The target is a eukaryotic peptide-methionine (R)-S-oxide reductase.

Target sequence: MAAPGSVQKSEEEWRAVLSPEQFRILREKGTEPKFTGEYDKVFEEGVYNCSGCGTPLYKSTTKFDSGCGWPAFYEGLPGAINRSPDPDGRRTEITCAACGGHLGHVFKGEGHKVPTDERHCVNSVSVKLVPGKSTL

Starting antibody Fv, numbered sequentially along each chain: VH: EVQLVQSGAEVKKPGASVKVSCKASGYTFTSSDFHWVRQAPGQGLEWIGGIFLDDGDTIYRRKFQGRVTMTADTSTSTVYMELSSLRSEDTAVYYCARGLMSYFAYWGQGTLVTVSS VL: DVQVTQSPSSLSASVGDRVTITCRSSQSITIWRGSSDLSWYLHKPGKAPQLLIYESSNRESGVPDRFSGSGSGTDFTLTISSLQPEDFATYYCMQGYGGPWTFGQGTKVEIK

The predicted pose of the binder on its target:
Amino acid sequence: MAAPGSVQKSEEEWRAVLSPEQFRILREKGTEPKFTGEYDKVFEEGVYNCSGCGTPLYKSTTKFDSGCGWPAFYEGLPGAINRSPDPDGRRTEITCAACGGHLGHVFKGEGHKVPTDERHCVNSVSVKLVPGKSTL
Amino acid sequence: EVQLVQSGAEVKKPGASVKVSCKASGYTFTSSDFHWVRQAPGQGLEWIGGIFLDDGDTIYRRKFQGRVTMTADTSTSTVYMELSSLRSEDTAVYYCARGLMSYFAYWGQGTLVTVSS
Amino acid sequence: DVQVTQSPSSLSASVGDRVTITCRSSQSITIWRGSSDLSWYLHKPGKAPQLLIYESSNRESGVPDRFSGSGSGTDFTLTISSLQPEDFATYYCMQGYGGPWTFGQGTKVEIK
């Protein structure tokens, strides 16, 4: 498991390896439009890795359909997700702990019928599904 | 203990606007999604649109686009729906509902809006 | 947009009857684990709608077990196993698969 901050690149290095849309979302904290992302309604078994650095972030078994228009997970892999308040104090950003790539936001206490009652609302562009790895 | 309390009945003339409020209590307001659903006399339920407090976005049903505005005031835990250019066919009971995104678990008591000359 | 169509638009039944209402979506709304983004509501005049079933088959807390939901893909069913006097109402399905959200036209269950 990658340690927090273990993947660091300059802005130019990130631009060289990320697509323009990946850069906009992961490094510039952009958001993909609702209901357009590759993984919004995908529930295939596997592990969702950071699309920037490859660090495993979420098991497919924690994915649920929140109806929000983005992929939703109720729990990240241990140590994989950092949380920090947005500058305006209203929302809590979630990032890849290894590279700091922007994933989206986490919401608590909404009453979802999932074990943690949390919704990690994640841009599809920020993650990449690796099929089959969630089996133990 | 989750409660949605709506403003009282309204009577309006064609061409006017109406703004209905929905005050939420008993849960965390700032990340919820709220939806407005109406029922005209003799008709079924019709989704008008929703406001998503997690990102501040709104989504309106196409037939209401341009006539409806949904807003929220976090200091008072209140969401609003304003419908403009009212017509007689806008006469309906308007409900607010709190979503868990894919379904509506909690509903307000309804607000009758009557549009007549 | 995903549309949902209910059948029948009305039905007459007696207390104790088994009642079945169907809802068909214009495209598959099935998600994972056999669940679909379809919910069922009960609505009586002068009252707010009440959630009965969420994600096609899950009964909301406090809803009697005579109500059940089933189905997947495009075809969904609400069943009332033994109709009670308080069950005479209009029933709606709603798809929550993606915005905009849409309701079926409703099924009025009347006393025979």
């Amino acid at each position: 498991m990658a340690a927090p901050g273990s993947v660091q690149k300059s802005e130019e290095e990130w631009r060289a390896v990320l697509s323009p849309e990946q850069f906009r979302i992961l490094r510039e904290k952009g958001t993909e439009p609702k209901f357009t992302g590759e993984y919004d309604k995908v529930f295939e078994e596997g592990v969702y890795n950071c699309s920037g650095c490859g660090t495993p972030l979420y098991k497919s078994t924690t994915k649920f359909d929140s109806g929000c228009g983005w992929p939703a997970f109720y729990e990240g892999l241990p140590g994989a997700i950092n949380r920090s308040p947005d500058p305006d104090g209203r929302r809590t950003e979630i990032t890849c702990a290894a590279c700091g790539g922007h994933l989206g936001h986490v919401f608590k206490g909404e009453g979802h019928k999932v074990p943690t009652d949390e919704r990690h609302c994640v841009n599809s562009v920020s993650v990449k599904l690796v099929p089959g790895k969630s089996t133990l | 203990e989750v409660q949605l309390v709506q403003s009282g009945a309204e009577v309006k003339k064609p061409g006017a606007s109406v703004k209905v409020s929905c005050k939420a209590s008993g849960y965390t307001f700032t990340s919820s999604d709220f939806h407005w659903v109406r029922q005209a006399p003799g008709q079924g339920l019709e989704w008008i649109g929703g406001i998503f407090l997690d990102d501040g976005d709104t989504i309106y049903r196409r037939k209401f686009q341009g006539r409806v505005t949904m807003t929220a005031d976090t200091s008072t835990s209140t969401v609003y729906m304003e419908l403009s250019s009212l017509r007689s066919e806008d006469t309906a009971v308007y409900y607010c509902a709190r979503g868990l995104m894919s379904y509506f678990a909690y509903w307000g008591q309804g607000t009758l809006v009557t549009v007549s000359s | 947009d995903v549309q949902v169509t209910q059948s029948p638009s009305s039905l007459s039944a007696s207390v104790g009857d088994r009642v079945t209402i169907t809802c068909r979506s214009s495209q598959s709304i099935t998600i994972w684990r056999g669940s679909s983004d379809l919910s069922w509501y009960l609505h009586k005049p002068g009252k707010a709608p009440q959630l009965l079933i969420y994600e096609s088959s899950n009964r909301e807390s406090g809803v009697p077990d005579r109500f059940s939901g089933s189905g997947s893909g495009t075809d969904f069913t609400l069943t009332i196993s033994s109709l009670q006097p308080e069950d005479f109402a209009t029933y709606y399905c709603m798809q929550g698969y993606g915005g905009p959200w849409t309701f079926g036209q409703g099924t009025k269950v009347e006393i025979k």

Every structure and binding outcome here is a prediction from a modeled interface, not a measurement.

## Design 1: light-chain E55R

Light-chain Glu55, in CDR-L2, only grazes the target's Asp65, and E55R reverses its charge. Relative to the starting design, the mutation is predicted to reduce binding. The variant has no reliable modeled pose, so its contacts cannot explain why. Arginine near an aspartate looks attractive, but its length may not suit this spot. The starting design remains the current lead.

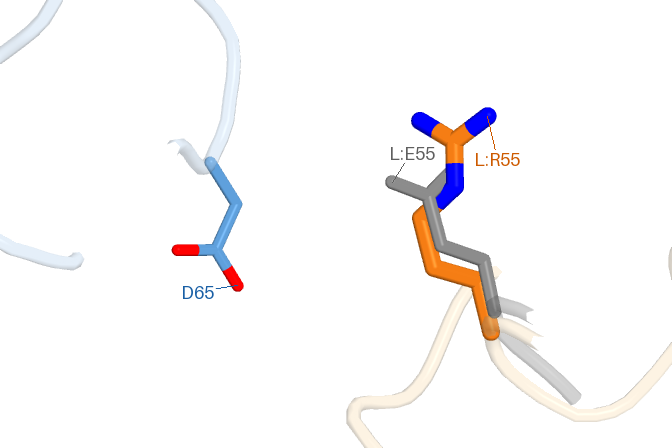
Light-chain E55R beside target Asp65, with the old side chain in gray, the new one in orange and target residues in blue. Only one of the repeated predictions is pictured each time, with dashes for its possible hydrogen bonds; the text follows the consensus of the predictions, so the two can differ.

## Design 2: light-chain Y97W

Y97W enlarges light-chain Tyr97 in CDR-L3, which rests against the target's Lys41 and hydrogen-bonds to it through the binder's backbone. The variant gives about the same predicted affinity. Tryptophan keeps both contacts, probably because either ring can pack there and the hydrogen bond needs no particular side chain. The current lead keeps its tyrosine.

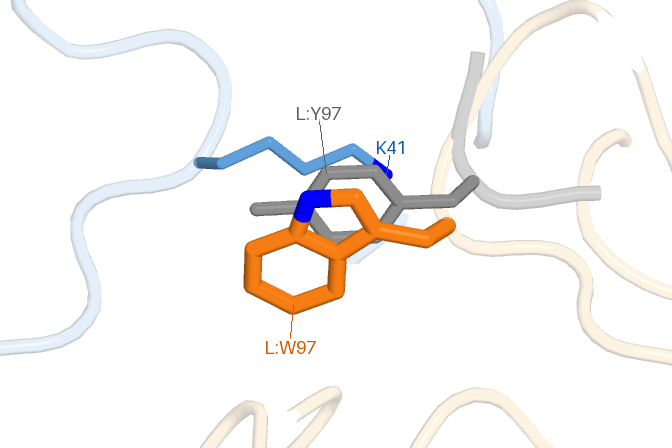
Light-chain Y97W beside target Lys41.

## Design 3: heavy-chain M101Y

Heavy-chain Met101, in CDR-H3, lies against the target's Ser66, Gly67 and Cys68. Following M101Y, the complex shows impaired predicted binding, and methionine stays. No dependable pose emerges, but a flexible, unbranched side chain may follow this loop more easily than a rigid ring can.

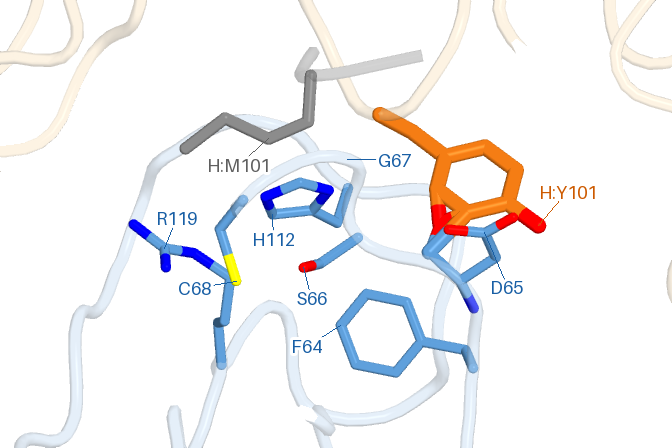
Heavy-chain M101Y with target residues Phe64 to Cys68, His112 and Arg119.

## Design 4: light-chain D37Y

Light-chain Asp37, in CDR-L1, forms a salt bridge with the target's Lys41 while sitting near the like charge of target Asp65. D37Y substitutes a neutral aromatic ring. The variant is predicted to lower affinity and is set aside. Its placement is uncertain, though losing the salt bridge and adding bulk plausibly cost more than relieving the repulsion gains.

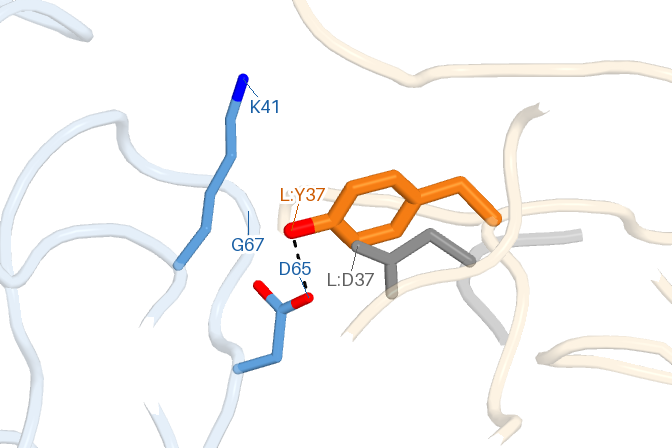
Light-chain D37Y with target Lys41, Asp65 and Gly67.

## Design 5: heavy-chain D54Y

D54Y replaces heavy-chain Asp54 in CDR-H2, which has three partners on the target: a salt bridge to Arg119, packing against Phe107, and a hydrogen bond from its backbone to Arg91. The predicted effect is weaker binding than the current lead's, so aspartate stays. The new contacts cannot be assigned reliably. Tyrosine cannot supply the charge that pairs with Arg119, and it may also crowd the site.

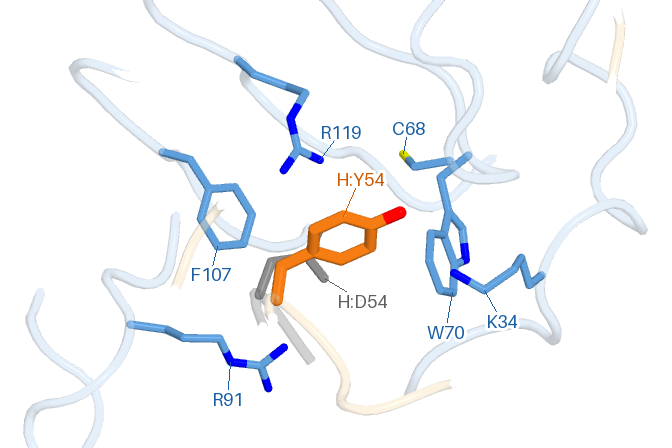
Heavy-chain D54Y among target residues including Arg91, Phe107 and Arg119.

## Design 6: light-chain G98R

Light-chain Gly98, in CDR-L3, makes only glancing contact with the target's Phe35, and G98R gives it a long, charged side chain. The result is a predicted loss of affinity, and the mutation is dropped. Without a trustworthy pose, the cause is open: arginine may lack room, or the loop may need glycine's backbone freedom.

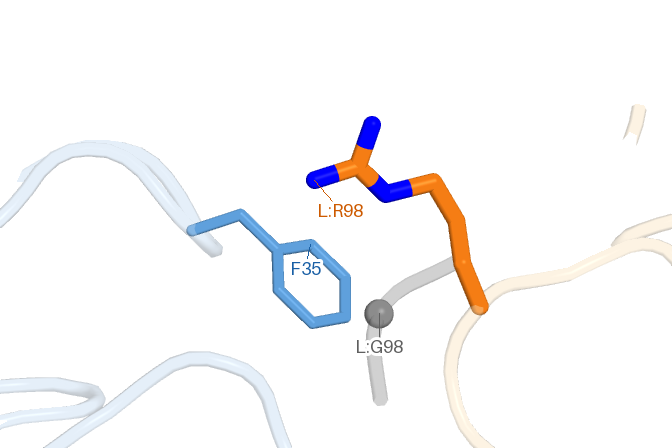
Light-chain G98R beside target Phe35.

## Design 7: light-chain D37I

D37I puts a branched hydrocarbon in place of light-chain Asp37, the partner of target Lys41 and neighbor of target Asp65. After this mutation, modeled binding is impaired, and the current lead stands. The complex has no well-defined pose. Since isoleucine and tyrosine differ in shape yet both fare worse, the missing charge is the likelier common cause.

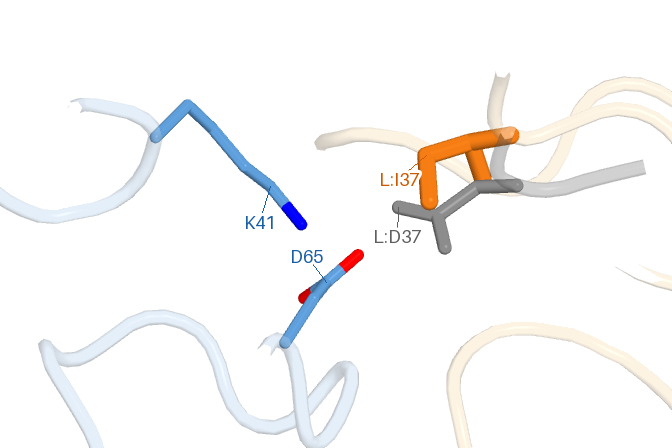
Light-chain D37I with target Lys41 and Asp65.

## Design 8: light-chain D37H and Y54E

D37H again replaces the light-chain aspartate that pairs with target Lys41, while Y54E replaces a light-chain framework tyrosine that leans on target Lys113. The pair is predicted to be affinity-lowering and is not kept. No reliable structure shows whether glutamate reaches Lys113. The result fits a preference for aspartate at position 37, but lost tyrosine packing could also contribute.

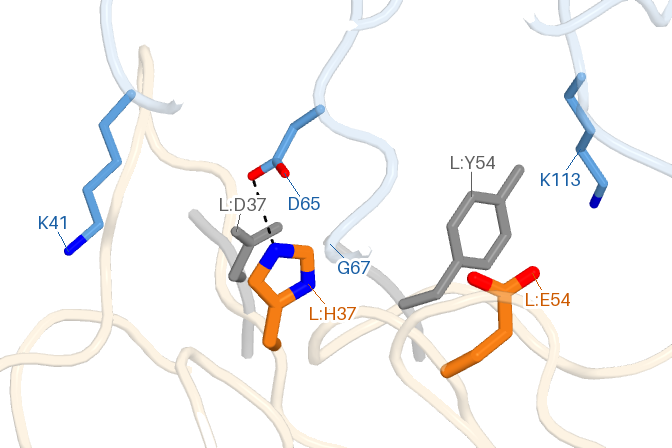
Light-chain D37H and Y54E with target Lys41, Asp65, Gly67 and Lys113.

## Design 9: heavy-chain F52L and D55Q

F52L and D55Q both alter CDR-H2. Heavy-chain Phe52 brushes the target's Lys34, and heavy-chain Asp55 forms a salt bridge with that lysine and packs against target Trp70. Together, the mutations reduce predicted binding, and neither is carried forward. The pose is unresolved, and because a ring and a charge disappear at once, neither change can be blamed alone.

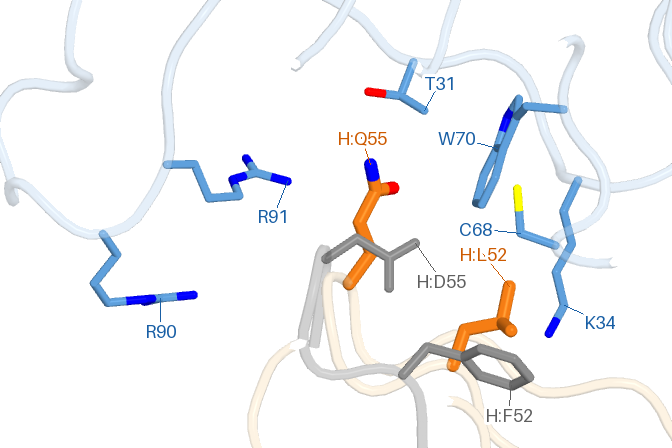
Heavy-chain F52L and D55Q among target residues including Lys34, Cys68 and Trp70.

## Design 10: light-chain G99I

Light-chain Gly99, in CDR-L3, scarcely reaches the target's Phe35, and G99I adds a branched, nonpolar side chain. The variant gives a large gain in predicted affinity and becomes the current lead.

Ile99 now packs against Phe35, and burying that ring is the likely benefit. Contacts also shift elsewhere: heavy-chain Phe52 settles against target Phe35 and Cys68, and heavy-chain Asp54 gains a salt bridge to target Lys34, while light-chain Tyr97 loses its backbone hydrogen bond to target Lys41. One side chain appears to change how both chains sit.

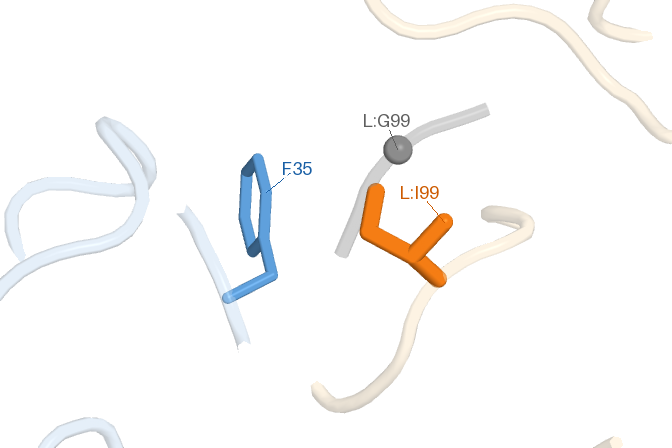
Light-chain G99I beside target Phe35.

## Design 11: heavy-chain L100Q and light-chain I31K

In the current lead, heavy-chain Leu100 in CDR-H3 contacts the target's His112, and light-chain Ile31 in CDR-L1 contacts the target's Phe43 and Asp65. Following L100Q and I31K, predicted binding is severely impaired, and both are discarded. No convincing pose is available. Making two hydrophobic contact residues polar probably sacrifices packing, though their separate costs are unknown.

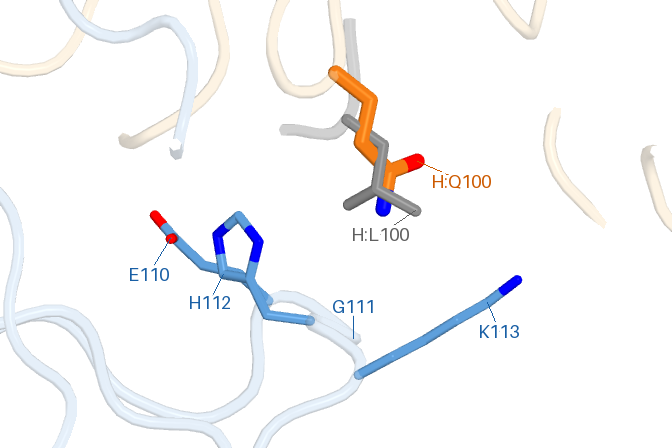
Heavy-chain L100Q with target Glu110, Gly111, His112 and Lys113.

## Design 12: heavy-chain D55W

D55W places a large aromatic group at heavy-chain Asp55, which pairs with target Lys34 and touches target Trp70. The variant is predicted to roughly preserve affinity. Tryptophan gives up the salt bridge but packs against the target's Trp70, Arg91 and His105, so broader contact may offset the lost charge pair. The current lead keeps Asp55.

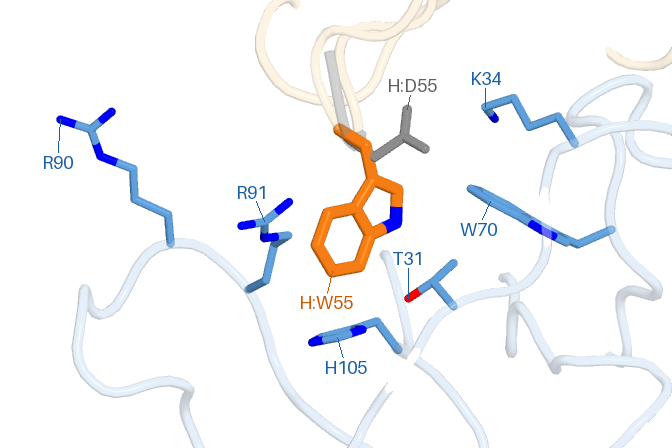
Heavy-chain D55W among target residues including Lys34, Trp70, Arg91 and His105.

## Design 13: heavy-chain D57Q

Heavy-chain Asp57, in CDR-H2, lies against the target's Lys34 without forming a salt bridge. D57Q makes it longer and neutral. Relative to the current lead, this improves predicted binding, and the mutation is carried forward.

Gln57 keeps the packing and adds a hydrogen bond to the backbone of Lys34, while heavy-chain Asp55 loses its salt bridge to that lysine. The new bond may help, as may removing a negative charge from a loop that already carries Asp54 and Asp55.

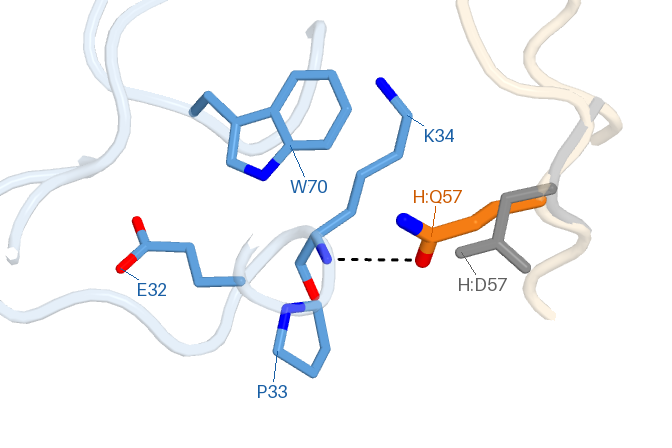
Heavy-chain D57Q with target Glu32, Pro33, Lys34 and Trp70.

## Design 14: heavy-chain D33N and light-chain G96Q

D33N neutralizes heavy-chain Asp33 in CDR-H1, which has no consistent target contact. G96Q adds a side chain to light-chain Gly96 in CDR-L3, whose backbone hydrogen-bonds to target Lys41. The pair is predicted to enhance affinity, and this design becomes the current lead.

Asn33 just brushes target Cys68, and Gln96 keeps the same backbone bond. Elsewhere, heavy-chain Thr28 gains a hydrogen bond to the backbone of target Gly109, heavy-chain Met101 meets target Phe64, and light-chain Trp101 meets target Phe35. In exchange, light-chain Trp32 leaves Phe64, and heavy-chain Gln57 and Met101 lose hydrogen bonds to the target backbone at Lys34 and Ser66, respectively. The benefit seems indirect and cannot be credited to either mutation alone.

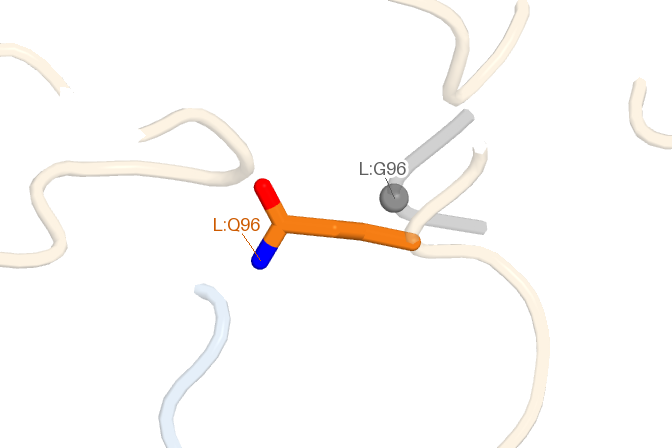
Light-chain G96Q, with no target residue near enough to be drawn.

## Design 15: heavy-chain Q57E

Heavy-chain Gln57 still rests against the target's Lys34, and Q57E adds a negative charge with little change in shape. With this mutation, the complex shows weaker predicted binding, so glutamine stays. Glu57 keeps the packing, and heavy-chain Asp55 even regains its salt bridge to Lys34, so the contacts do not explain the loss. Both acids rank below glutamine, which suggests that neutrality matters more than length here.

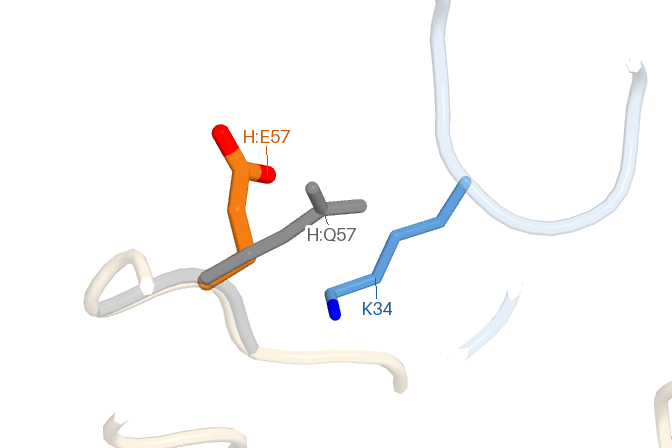
Heavy-chain Q57E beside target Lys34.

## The best design and what the target favors

Design 14 ranks highest, with far better predicted binding than the start. It carries light-chain G96Q and G99I together with heavy-chain D33N and D57Q.

Final sequence: VH: EVQLVQSGAEVKKPGASVKVSCKASGYTFTSSNFHWVRQAPGQGLEWIGGIFLDDGQTIYRRKFQGRVTMTADTSTSTVYMELSSLRSEDTAVYYCARGLMSYFAYWGQGTLVTVSS VL: DVQVTQSPSSLSASVGDRVTITCRSSQSITIWRGSSDLSWYLHKPGKAPQLLIYESSNRESGVPDRFSGSGSGTDFTLTISSLQPEDFATYYCMQQYGIPWTFGQGTKVEIK

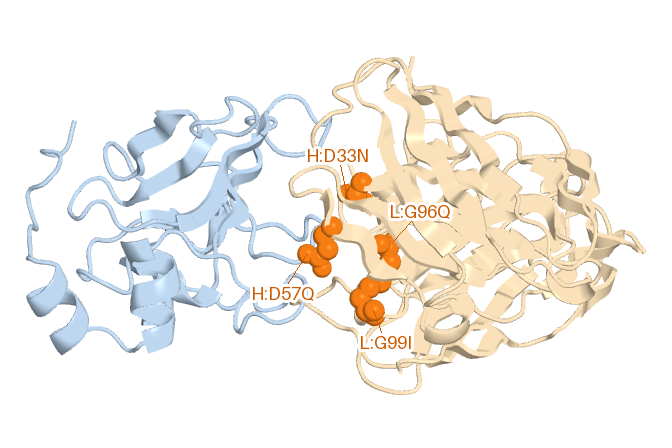
The final complex, with the target in pale blue, the binder in pale orange and side chains that differ from the start as orange spheres.

The predictions favor nonpolar cover for the target's Phe35. Isoleucine at light-chain position 99 gives the clearest gain, and light-chain Trp101 and heavy-chain Phe52 and Ile59 share that contact. They also favor flexible heavy-chain Met101 against target Phe64 and His112. Hydrophobic heavy-chain Leu100, on target Gly111 and His112, and light-chain Ile31, on target Phe43, look worth keeping, although they are tested only together.

Acidic side chains are favored at two salt-bridge positions: light-chain Asp37 with target Lys41, and heavy-chain Asp54 with target Lys34 and Arg119. A nearby lysine does not always call for an acid, however. Heavy-chain position 57 does better with neutral glutamine, and heavy-chain position 55 accepts tryptophan about as well as aspartate. Heavy-chain Asn33 and light-chain Gln96 are favored as a pair.

The predictions argue against trading light-chain Asp37 or heavy-chain Asp54 for bulky neutral residues, placing tyrosine at heavy-chain position 101, introducing arginine at light-chain position 55 or 98, and making heavy-chain Leu100 and light-chain Ile31 polar together.